Scientist: How does a nanobody grip a mostly helical surface where greasy side chains and bare glycines lie among charged groups? It has to bury nonpolar surface without stranding polar atoms away from water. Our target is a hemerythrin-like domain-containing protein from Rhodospirillales.

The target sequence is: MPVLQWDDGLNVGVGFMDADHVVAAEQINGLADAADAAQRASLLAAFIDHCRHHFAREEGLMEKTGFFALGCHRGEHQRVLSELADVQAKLAAGESVDSYFRDDLPNWLMIHRNTMDAITAEFARSAGYTE

The starting nanobody is: QLQLVETGGGLVKPGGSLRLSCVVSGFAFGVDFDAWVRQAPGKELEWVSSIMEILGSEYYEDSVKGRFTISTDNAKNTLYLQMSSLKPEDTAVYYCARFGEVSKNRFRLHWGQGTQVTVSS

Folding the sequences together gives this model.
């Protein structure tokens, strides 16, 4: 069983966010099921790059729509990127990181989507964003 | 229907303190995102602080970190902003806001009427 099962009921209603979340869920499942540390390291680098791109697009949406809590949402993005960098260093040092990818990261994505992403998407729609 | 009512604003000297309160009444369903937002004369809305109870997280705009503290009292359904070391630049109308679920997967942004904070010698 994948650690995340993404379906349409989890969409926030903004096309690029929904598409990026599907990719993120697939990447998290791959990280949880990685065959060895080298594969996990490669997948983690790709996931971090995906997050940077995705976060930049979300933050751009928040700027465009004047979302009042952009700083709050951006701050959480910065926090998780820092966390991922710390995990990357642990993985390179041969430390066990399996519980992070099987529990912590999937839980983070679901909570982040259910809270900050949902609010951002709804505010954008109320401000007239239609994509 | 959610209603938000701010109190606690006023005139205070630089270096002083105020505590703003926001009483929330009405139905709230699930996820809540509470914030303080301010608007100085002739300026755009500026986010000040947010709290998400489900995450146990507090967030602050850089210029207010260490001076302002956001908190909630769930028994009284009240959001607070404790402001200290106030500066003239903090002069603004302060609004509380809640972005909350009003039905399954439907969210609405609710605003209070605002309360004036004036920091002046």
């Amino acid at each position: 069983m994948p650690v995340l099962q993404w379906d349409d009921g989890l969409n926030v209603g903004v096309g690029f966010m929904d598409a990026d979340h599907v990719v993120a869920a697939e990447q998290i499942n791959g990280l949880a099921d990685a065959a060895d540390a080298a594969q996990r390291a490669s997948l983690l680098a790709a996931f971090i790059d995906h997050c940077r791109h995705h976060f930049a697009r979300e933050e751009g949406l928040m700027e465009k729509t004047g979302f009042f809590a952009l700083g709050c949402h951006r701050g959480e993005h910065q926090r998780v990127l820092s966390e991922l960098a710390d995990v990357q260093a642990k993985l390179a040092a041969g430390e066990s990181v399996d519980s992070y990818f099987r529990d912590d990261l999937p839980n983070w994505l679901m909570i982040h989507r259910n809270t900050m992403d949902a609010i951002t998407a709804e505010f954008a729609r109320s401000a007239g964003y239609t994509e | 229907q959610l209603q938000l009512v701010e109190t606690g604003g006023g005139l205070v000297k630089p270096g002083g303190s105020l505590r703003l309160s926001c009483v929330v009444s009405g139905f709230a369903f699930g996820v809540d995102f509470d914030a303080w937002v301010r608007q100085a004369p002739g300026k755009e809305l500026e986010w000040v602080s947010s709290i998400m109870e489900i995450l146990g997280s507090e967030y602050y705009e850089d210029s207010v970190k260490g001076r302002f503290t956001i908190s909630t009292d769930n028994a009284k359904n009240t959001l607070y902003l404790q402001m200290s070391s106030l500066k003239p630049e903090d002069t603004a109308v302060y609004y509380c806001a809640r972005f909350g679920e009003v039905s399954k997967n439907r969210f609405r942004l609710h605003w209070g009427q605002g309360t004036q904070v004036t920091v002046s010698s």

Colleague: The structures and outcomes I describe are what a structure prediction model expects, and real binding may differ. Numbering runs sequentially along each chain, with no antibody scheme, and "our" residues are the nanobody's. The starting design, our first baseline, has no reliable placement on the target.

Scientist: Does L55V, in CDR2, improve the fit to the target?

Colleague: No, predicted binding is about the same. Valine is shorter than leucine but similarly greasy, and neither version settles into a definite position. The baseline stays.

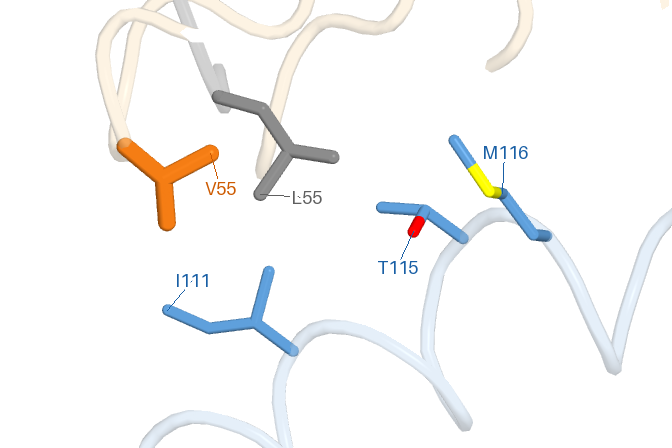
L55V near target Ile111, Thr115 and Met116, with the old side chain gray, the new one orange and target residues blue. These views use one predicted model apiece and draw its polar contacts as dashes; the text counts only contacts that most of the models share.

Scientist: I'm worried V31S+Y59F might wreck binding. Should I be?

Colleague: No, it seems to leave predicted binding alone. This candidate adds a hydroxyl in CDR1 and removes one in CDR2, but still has no dependable contacts to interpret. We keep the starting design.

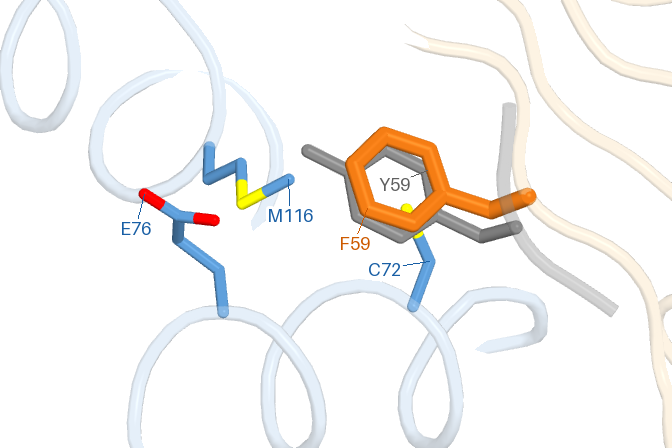
Y59F with target Cys72, Glu76 and Met116.

Scientist: Does V31E+M52I+F107Y cost us anything in binding?

Colleague: No, it gains predicted binding, and a definite arrangement appears. Our Glu31 in CDR1 hydrogen bonds to target Asn114, and our Ile52 in CDR2 rests against target Thr115 and Met116. In CDR3, our Tyr107 hydrogen bonds to target Arg113 and touches Ala118. All three loops meet one helical stretch, which may fix the orientation, though I can't credit any single mutation. This becomes the baseline.

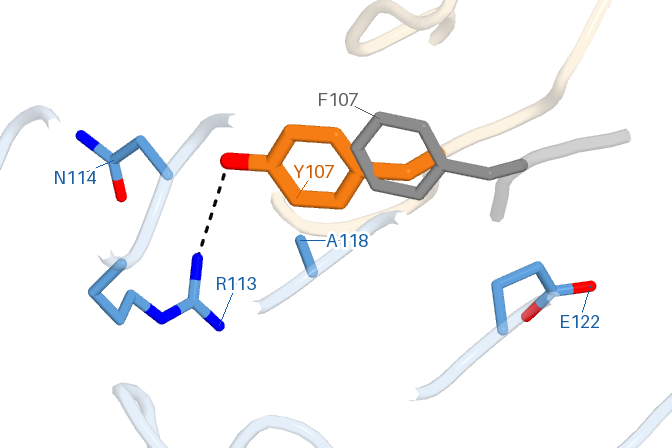
F107Y with target Arg113, Asn114, Ala118 and Glu122.

Scientist: Does F33Y+S50G+Y107F improve complementarity at the interface?

Colleague: No, predicted binding worsens sharply, and the placement becomes uncertain. In the baseline, our Phe33 in CDR1 lies against target Cys72, Met116 and Ile119, a nonpolar patch that might not welcome a hydroxyl. Glycine removes the side chain that our Ser50 in CDR2 sets against target Cys72, and our Phe107 lacks a hydroxyl to offer target Arg113. Any of these could contribute, and none is kept.

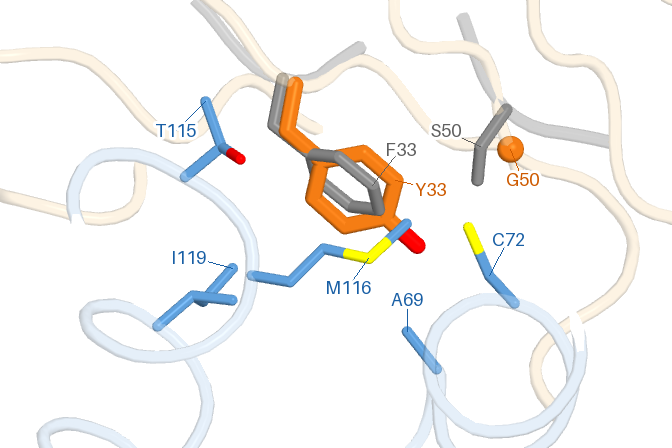
F33Y and S50G with target Ala69, Cys72, Thr115, Met116 and Ile119.

Scientist: Should I worry that S57Y+F99V will spoil binding?

Colleague: No, it is expected to enhance binding greatly. Our Ser57 in CDR2 has no consistent partner, whereas tyrosine reaches target Arg79, lying against it and hydrogen bonding to it. In CDR3, our Phe99 contacts target Ala118, Ile119 and Glu122, while the smaller valine meets Thr115.

Elsewhere, our Glu31 settles against target Asn114 and Thr115, and our Asn105 against target Gly9. Our Ile52 leaves target Thr115, and our Tyr107 leaves target Arg113 and Ala118. Longer reach in one loop and less bulk in another may let the nanobody seat better. Both mutations enter the baseline.

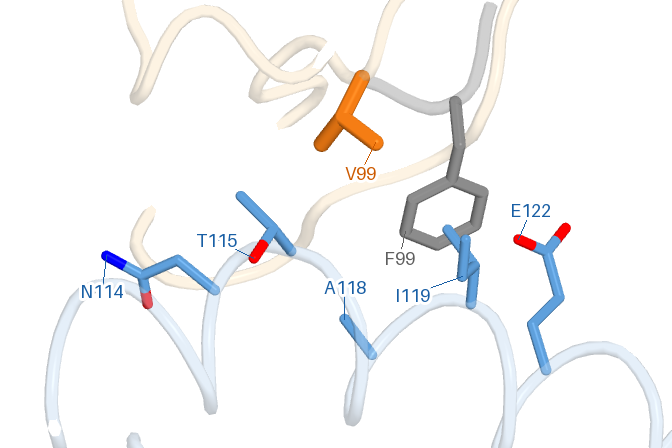
F99V with target Asn114, Thr115, Ala118, Ile119 and Glu122.

Scientist: Is there a binding cost to F29S+D32Y+V99F?

Colleague: Yes, predicted binding falls. In CDR1, our position 29 has no regular partner either way, and our Tyr32 only grazes target Thr115, where aspartate makes no lasting contact. Our restored Phe99 trades target Thr115 for Ala118, Ile119 and Glu122. Despite some new contacts elsewhere, our Glu31 and Phe33 lose target Thr115, and our framework Trp47 loses target Phe68. The larger ring may shift the seating. The baseline stands.

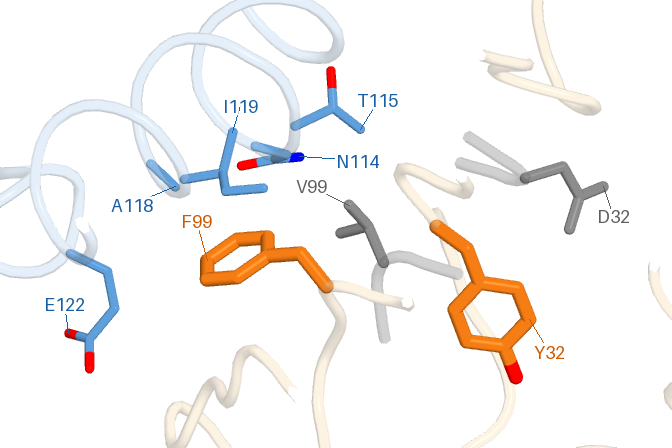
V99F and D32Y with target Asn114, Thr115, Ala118, Ile119 and Glu122.

Scientist: Does D34M+V99F make the surfaces match better?

Colleague: No, modelled binding is much worse. Our Phe99 again swaps target Thr115 for Ala118 and Ile119, and our Glu31 loses its hold on target Asn114 and Thr115, hydrogen bond included. Neither aspartate nor methionine at our position 34 steadily touches the target, so any effect there may come through the shape of CDR1. Neither mutation is kept.

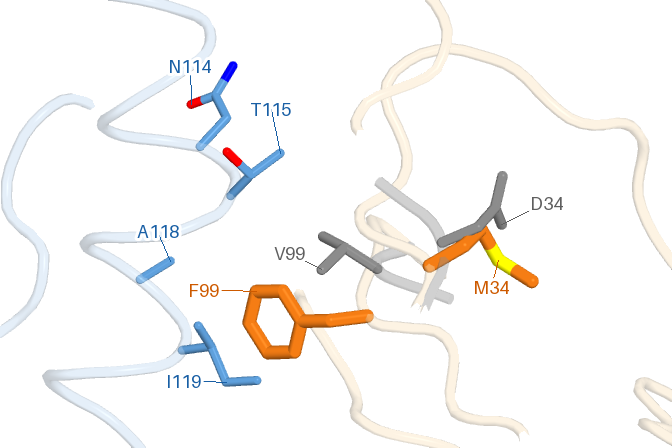
V99F and D34M with target Asn114, Thr115, Ala118 and Ile119.

Scientist: I'm uneasy about what F33V might do to binding. Should I be?

Colleague: Yes, binding is predicted to worsen severely, and here one mutation is responsible. Our Phe33 spans target Cys72 on one helix and Thr115, Met116 and Ile119 on another. With valine, the nanobody has no trustworthy placement. Valine is also hydrophobic, so I infer that this patch needs the ring's reach and breadth. We keep phenylalanine.

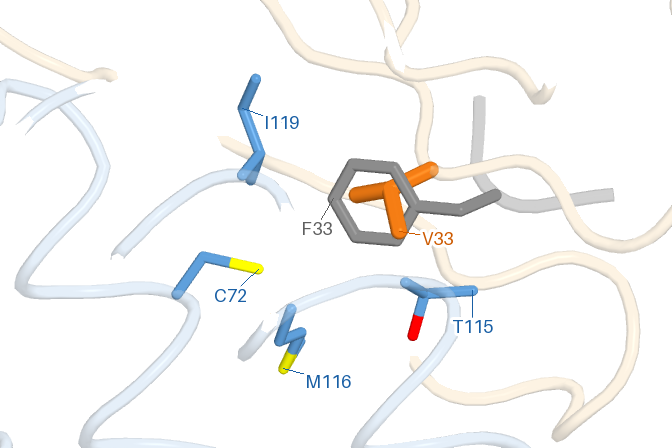
F33V with target Cys72, Thr115, Met116 and Ile119.

Scientist: Do we give up any binding with A28I+V99F?

Colleague: Yes, a great deal, by the prediction. Our position 28 in CDR1 stays off the interface, while Phe99 once more leaves target Thr115 for Ala118 and Ile119. Our Tyr107 regains target Arg113 and Ala118, but our Glu31 no longer nestles against target Asn114 and Thr115, and our Asn105 loses target Gly9. That resembles the earlier seating and casts suspicion on our Phe99, though it never changes alone. The baseline is unchanged.

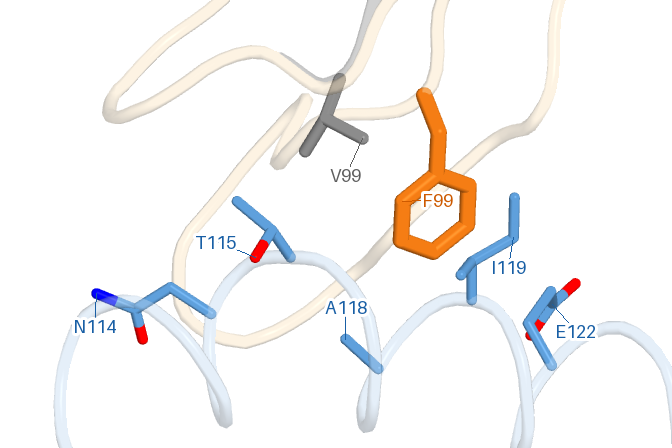
V99F with target Asn114, Thr115, Ala118, Ile119 and Glu122.

Scientist: Does S50D+Y59F+Y107W give a more complementary interface?

Colleague: No, computed binding drops steeply. Our Asp50 only brushes target Cys72, as serine does, but brings a charge that may be costly to bury. Our Tyr59 lies along target Cys72, Gly75, Glu76 and Met116 and hydrogen bonds to Glu76, while phenylalanine meets just Gly71 and Cys72.

Our Trp107 touches target Asn114 and Ala118 but lacks tyrosine's hydrogen bond to Asn114. Our Tyr57 also moves from target Arg79 toward Cys72, Glu76 and Met116. I can't divide the blame, and we drop the candidate.

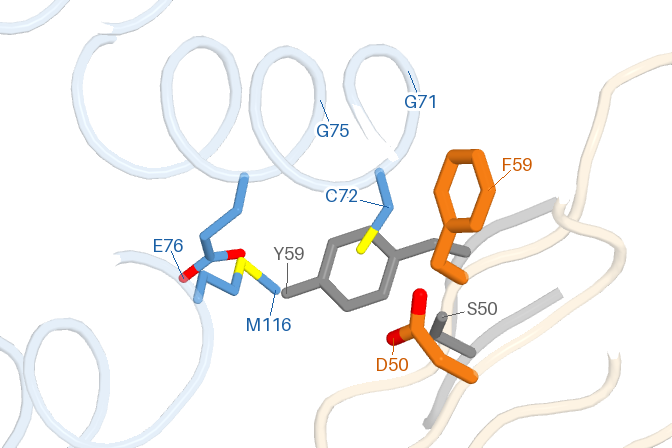
Y59F and S50D with target Gly71, Cys72, Gly75, Glu76 and Met116.

Scientist: Could Y57W+R108S+L109I wreck binding?

Colleague: Yes, it is predicted to do serious harm. Our Trp57 contacts target Glu76 and Trp108, giving up tyrosine's hold on Arg79. In CDR3, our Arg108 forms a salt bridge with target Glu122, which short, neutral serine scarcely reaches. Isoleucine at our position 109 meets target Ile119 and Phe123, where leucine meets Phe68. Our Ile54 also loses target Ile111. The missing charge pair is one plausible cause among several. We keep the baseline.

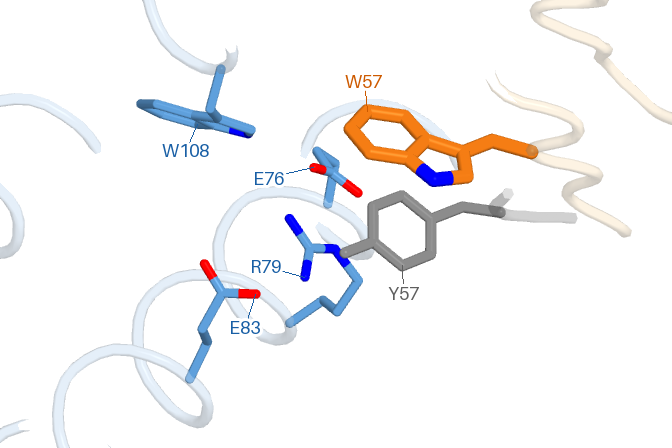
Y57W with target Glu76, Arg79, Glu83 and Trp108.

Scientist: Does S50R+R108N cost us any binding?

Colleague: Yes, the predicted loss is large, and no clear binding position remains. Arginine may be too bulky where our Ser50 skims target Cys72, and asparagine can't reproduce our Arg108's salt bridge to target Glu122. Both explanations are inferences from the baseline, which stays.

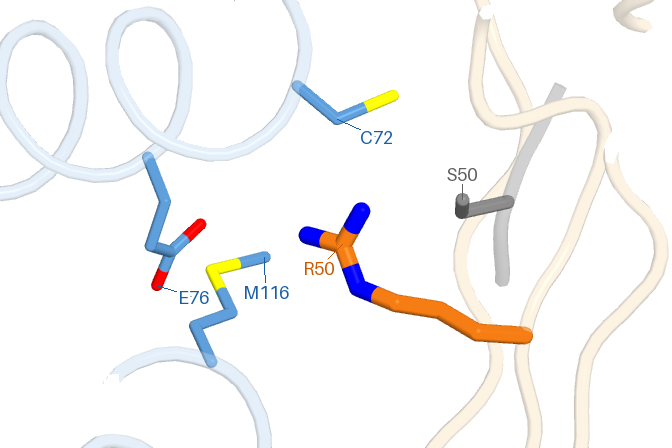
S50R with target Cys72, Glu76 and Met116.

Scientist: Does E58I improve the fit at the interface?

Colleague: Yes, predicted binding improves, although neither side chain at this CDR2 position steadily contacts the target. Nearby, our Leu55 gains target Trp108, and our Tyr57 gains target Gly75 and a hydrogen bond to the Cys72 backbone. Our Trp47 leaves target Gly71, and hydrogen bonds disappear from our Tyr57 to target Arg79 and our Tyr59 to target Glu76, so those seem dispensable. Removing a charge or adding a branched side chain may reshape the loop, but the contacts don't establish that. This is the new baseline.

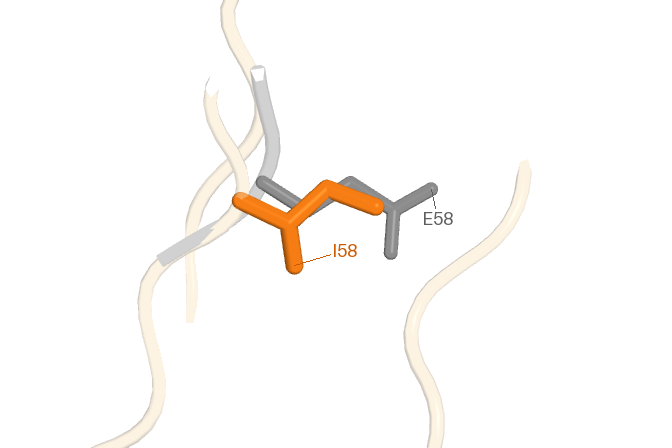
E58I, with no target residue close enough to be drawn.

Scientist: I'm worried F33Q+Y57N might undermine binding. Should I be?

Colleague: Yes, binding is expected to be far weaker, with no dependable placement. In the baseline, our Tyr57 lies across target Gly75, Glu76, Arg79 and Met116, hydrogen bonding to the Cys72 backbone and to Glu76. Our Phe33 still covers the patch around target Met116 and Ile119. Amides can form hydrogen bonds, but probably can't replace those broad ring surfaces. Both aromatics stay.

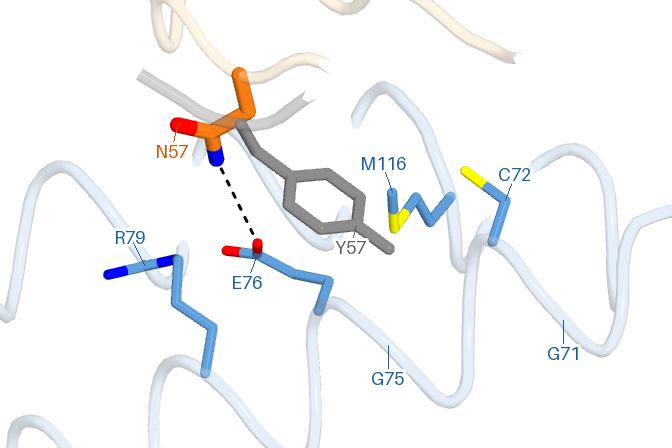
Y57N with target Gly71, Cys72, Gly75, Glu76, Arg79 and Met116.

Scientist: Do we pay for Y57A+V99F in binding?

Colleague: Yes, heavily, according to the prediction. Our Ala57 keeps none of tyrosine's contacts. Our Val99 only skims target Asn114, Thr115 and Ile119, while phenylalanine presses on Ala118, Ile119 and Glu122. Our Tyr59 recovers its hydrogen bond to target Glu76, but our Leu45 loses target Phe68 and our Leu55 loses target Trp108. Closer contact at position 99 apparently doesn't compensate, and the baseline holds.

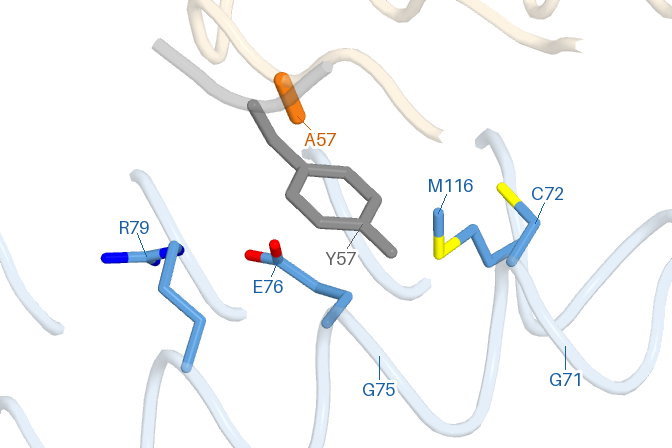
Y57A with target Gly71, Cys72, Gly75, Glu76, Arg79 and Met116.

Scientist: Does Y107F by itself improve complementarity?

Colleague: No, modelled binding is essentially unchanged. Our Phe107 loses tyrosine's hydrogen bond to target Asn114 but still rests against that residue. The hydroxyl seems to add little on this baseline, perhaps because water is an equally good partner. We retain tyrosine.

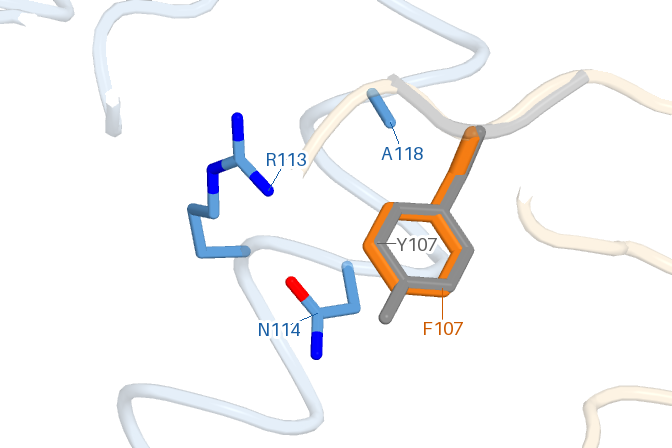
Y107F with target Arg113, Asn114 and Ala118.

Scientist: Should I be concerned that Y57H will damage binding?

Colleague: No, predicted binding stays about level. Our His57 touches and hydrogen bonds to target Glu76 and Arg79, though it gives up tyrosine's contacts with Cys72, Gly75 and Met116. Other residues adjust, with our Ser50 closing on target Cys72 and our Leu55 leaving target Trp108. A smaller polar ring appears sufficient, but tyrosine remains in the baseline.

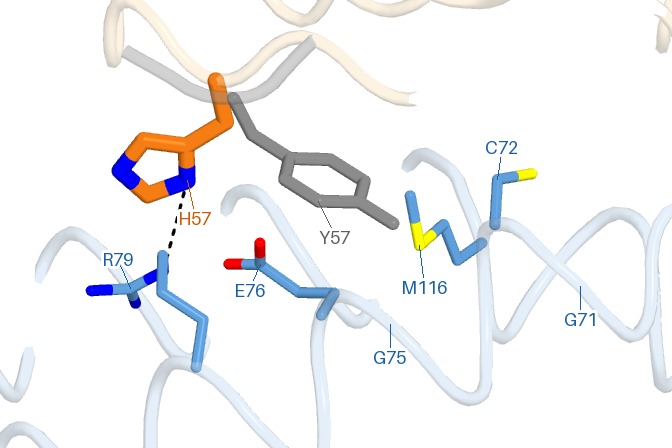
Y57H with target Gly71, Cys72, Gly75, Glu76, Arg79 and Met116.

Scientist: Does R108K cost us anything in binding?

Colleague: No, binding is predicted to hold. Our Lys108 keeps the salt bridge to target Glu122 without lying against it as arginine does, suggesting that charge matters more than exact shape. With no clear gain, arginine stays.

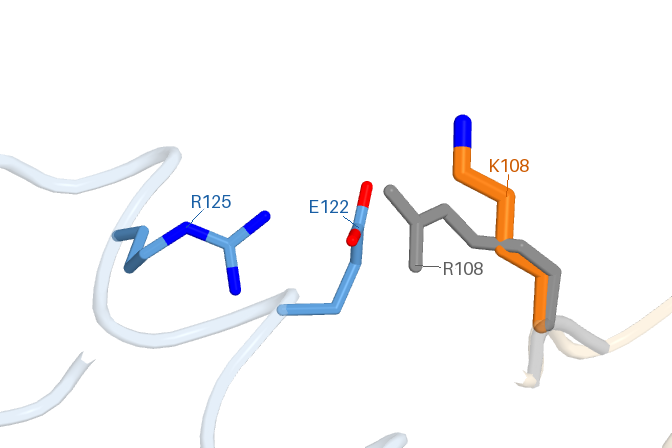
R108K with target Glu122 and Arg125.

Scientist: Which design comes out best overall?

Colleague: The one carrying V31E+M52I+S57Y+E58I+F99V+F107Y. It is predicted to bind far better than the start, with a confidently modelled interface.

Its sequence is: QLQLVETGGGLVKPGGSLRLSCVVSGFAFGEDFDAWVRQAPGKELEWVSSIIEILGYIYYEDSVKGRFTISTDNAKNTLYLQMSSLKPEDTAVYYCARVGEVSKNRYRLHWGQGTQVTVSS

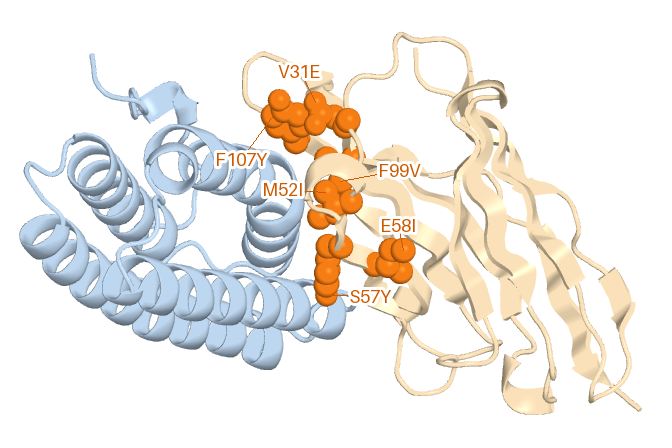
The whole final complex, with the target pale blue, the nanobody pale orange and side chains that differ from the start as orange spheres.

Scientist: So what does this target want from a binder?

Colleague: The predictions favor a hydrophobic center with polar partners around it. Our Phe33 covers target Cys72, Thr115, Met116 and Ile119. Beside it, our Ile52, Ile54 and Leu55 together cover target Met116, Ile111 and Trp108, and our Tyr59 meets target Gly71 and Cys72. Our framework Leu45, Trp47 and Trp111 gather around target Phe68, and our Asn105 hydrogen bonds to the target's Gly9 backbone, though no candidate tests those residues.

On the nanobody, they favor a polar ring at 57, tyrosine or histidine, facing target Glu76 and Arg79. Position 107 takes tyrosine or phenylalanine against target Asn114, and 108 takes arginine or lysine opposite target Glu122. Isoleucine is preferred to glutamate at 58, apparently for indirect reasons.

The clearest thing to avoid is shrinking our Phe33 to valine. With less certainty, since these mutations come in combinations, the predictions also favor keeping valine over phenylalanine at 99 and serine at 50, and avoiding a polar group at 33, a small residue or tryptophan at 57, and loss of the positive charge at 108.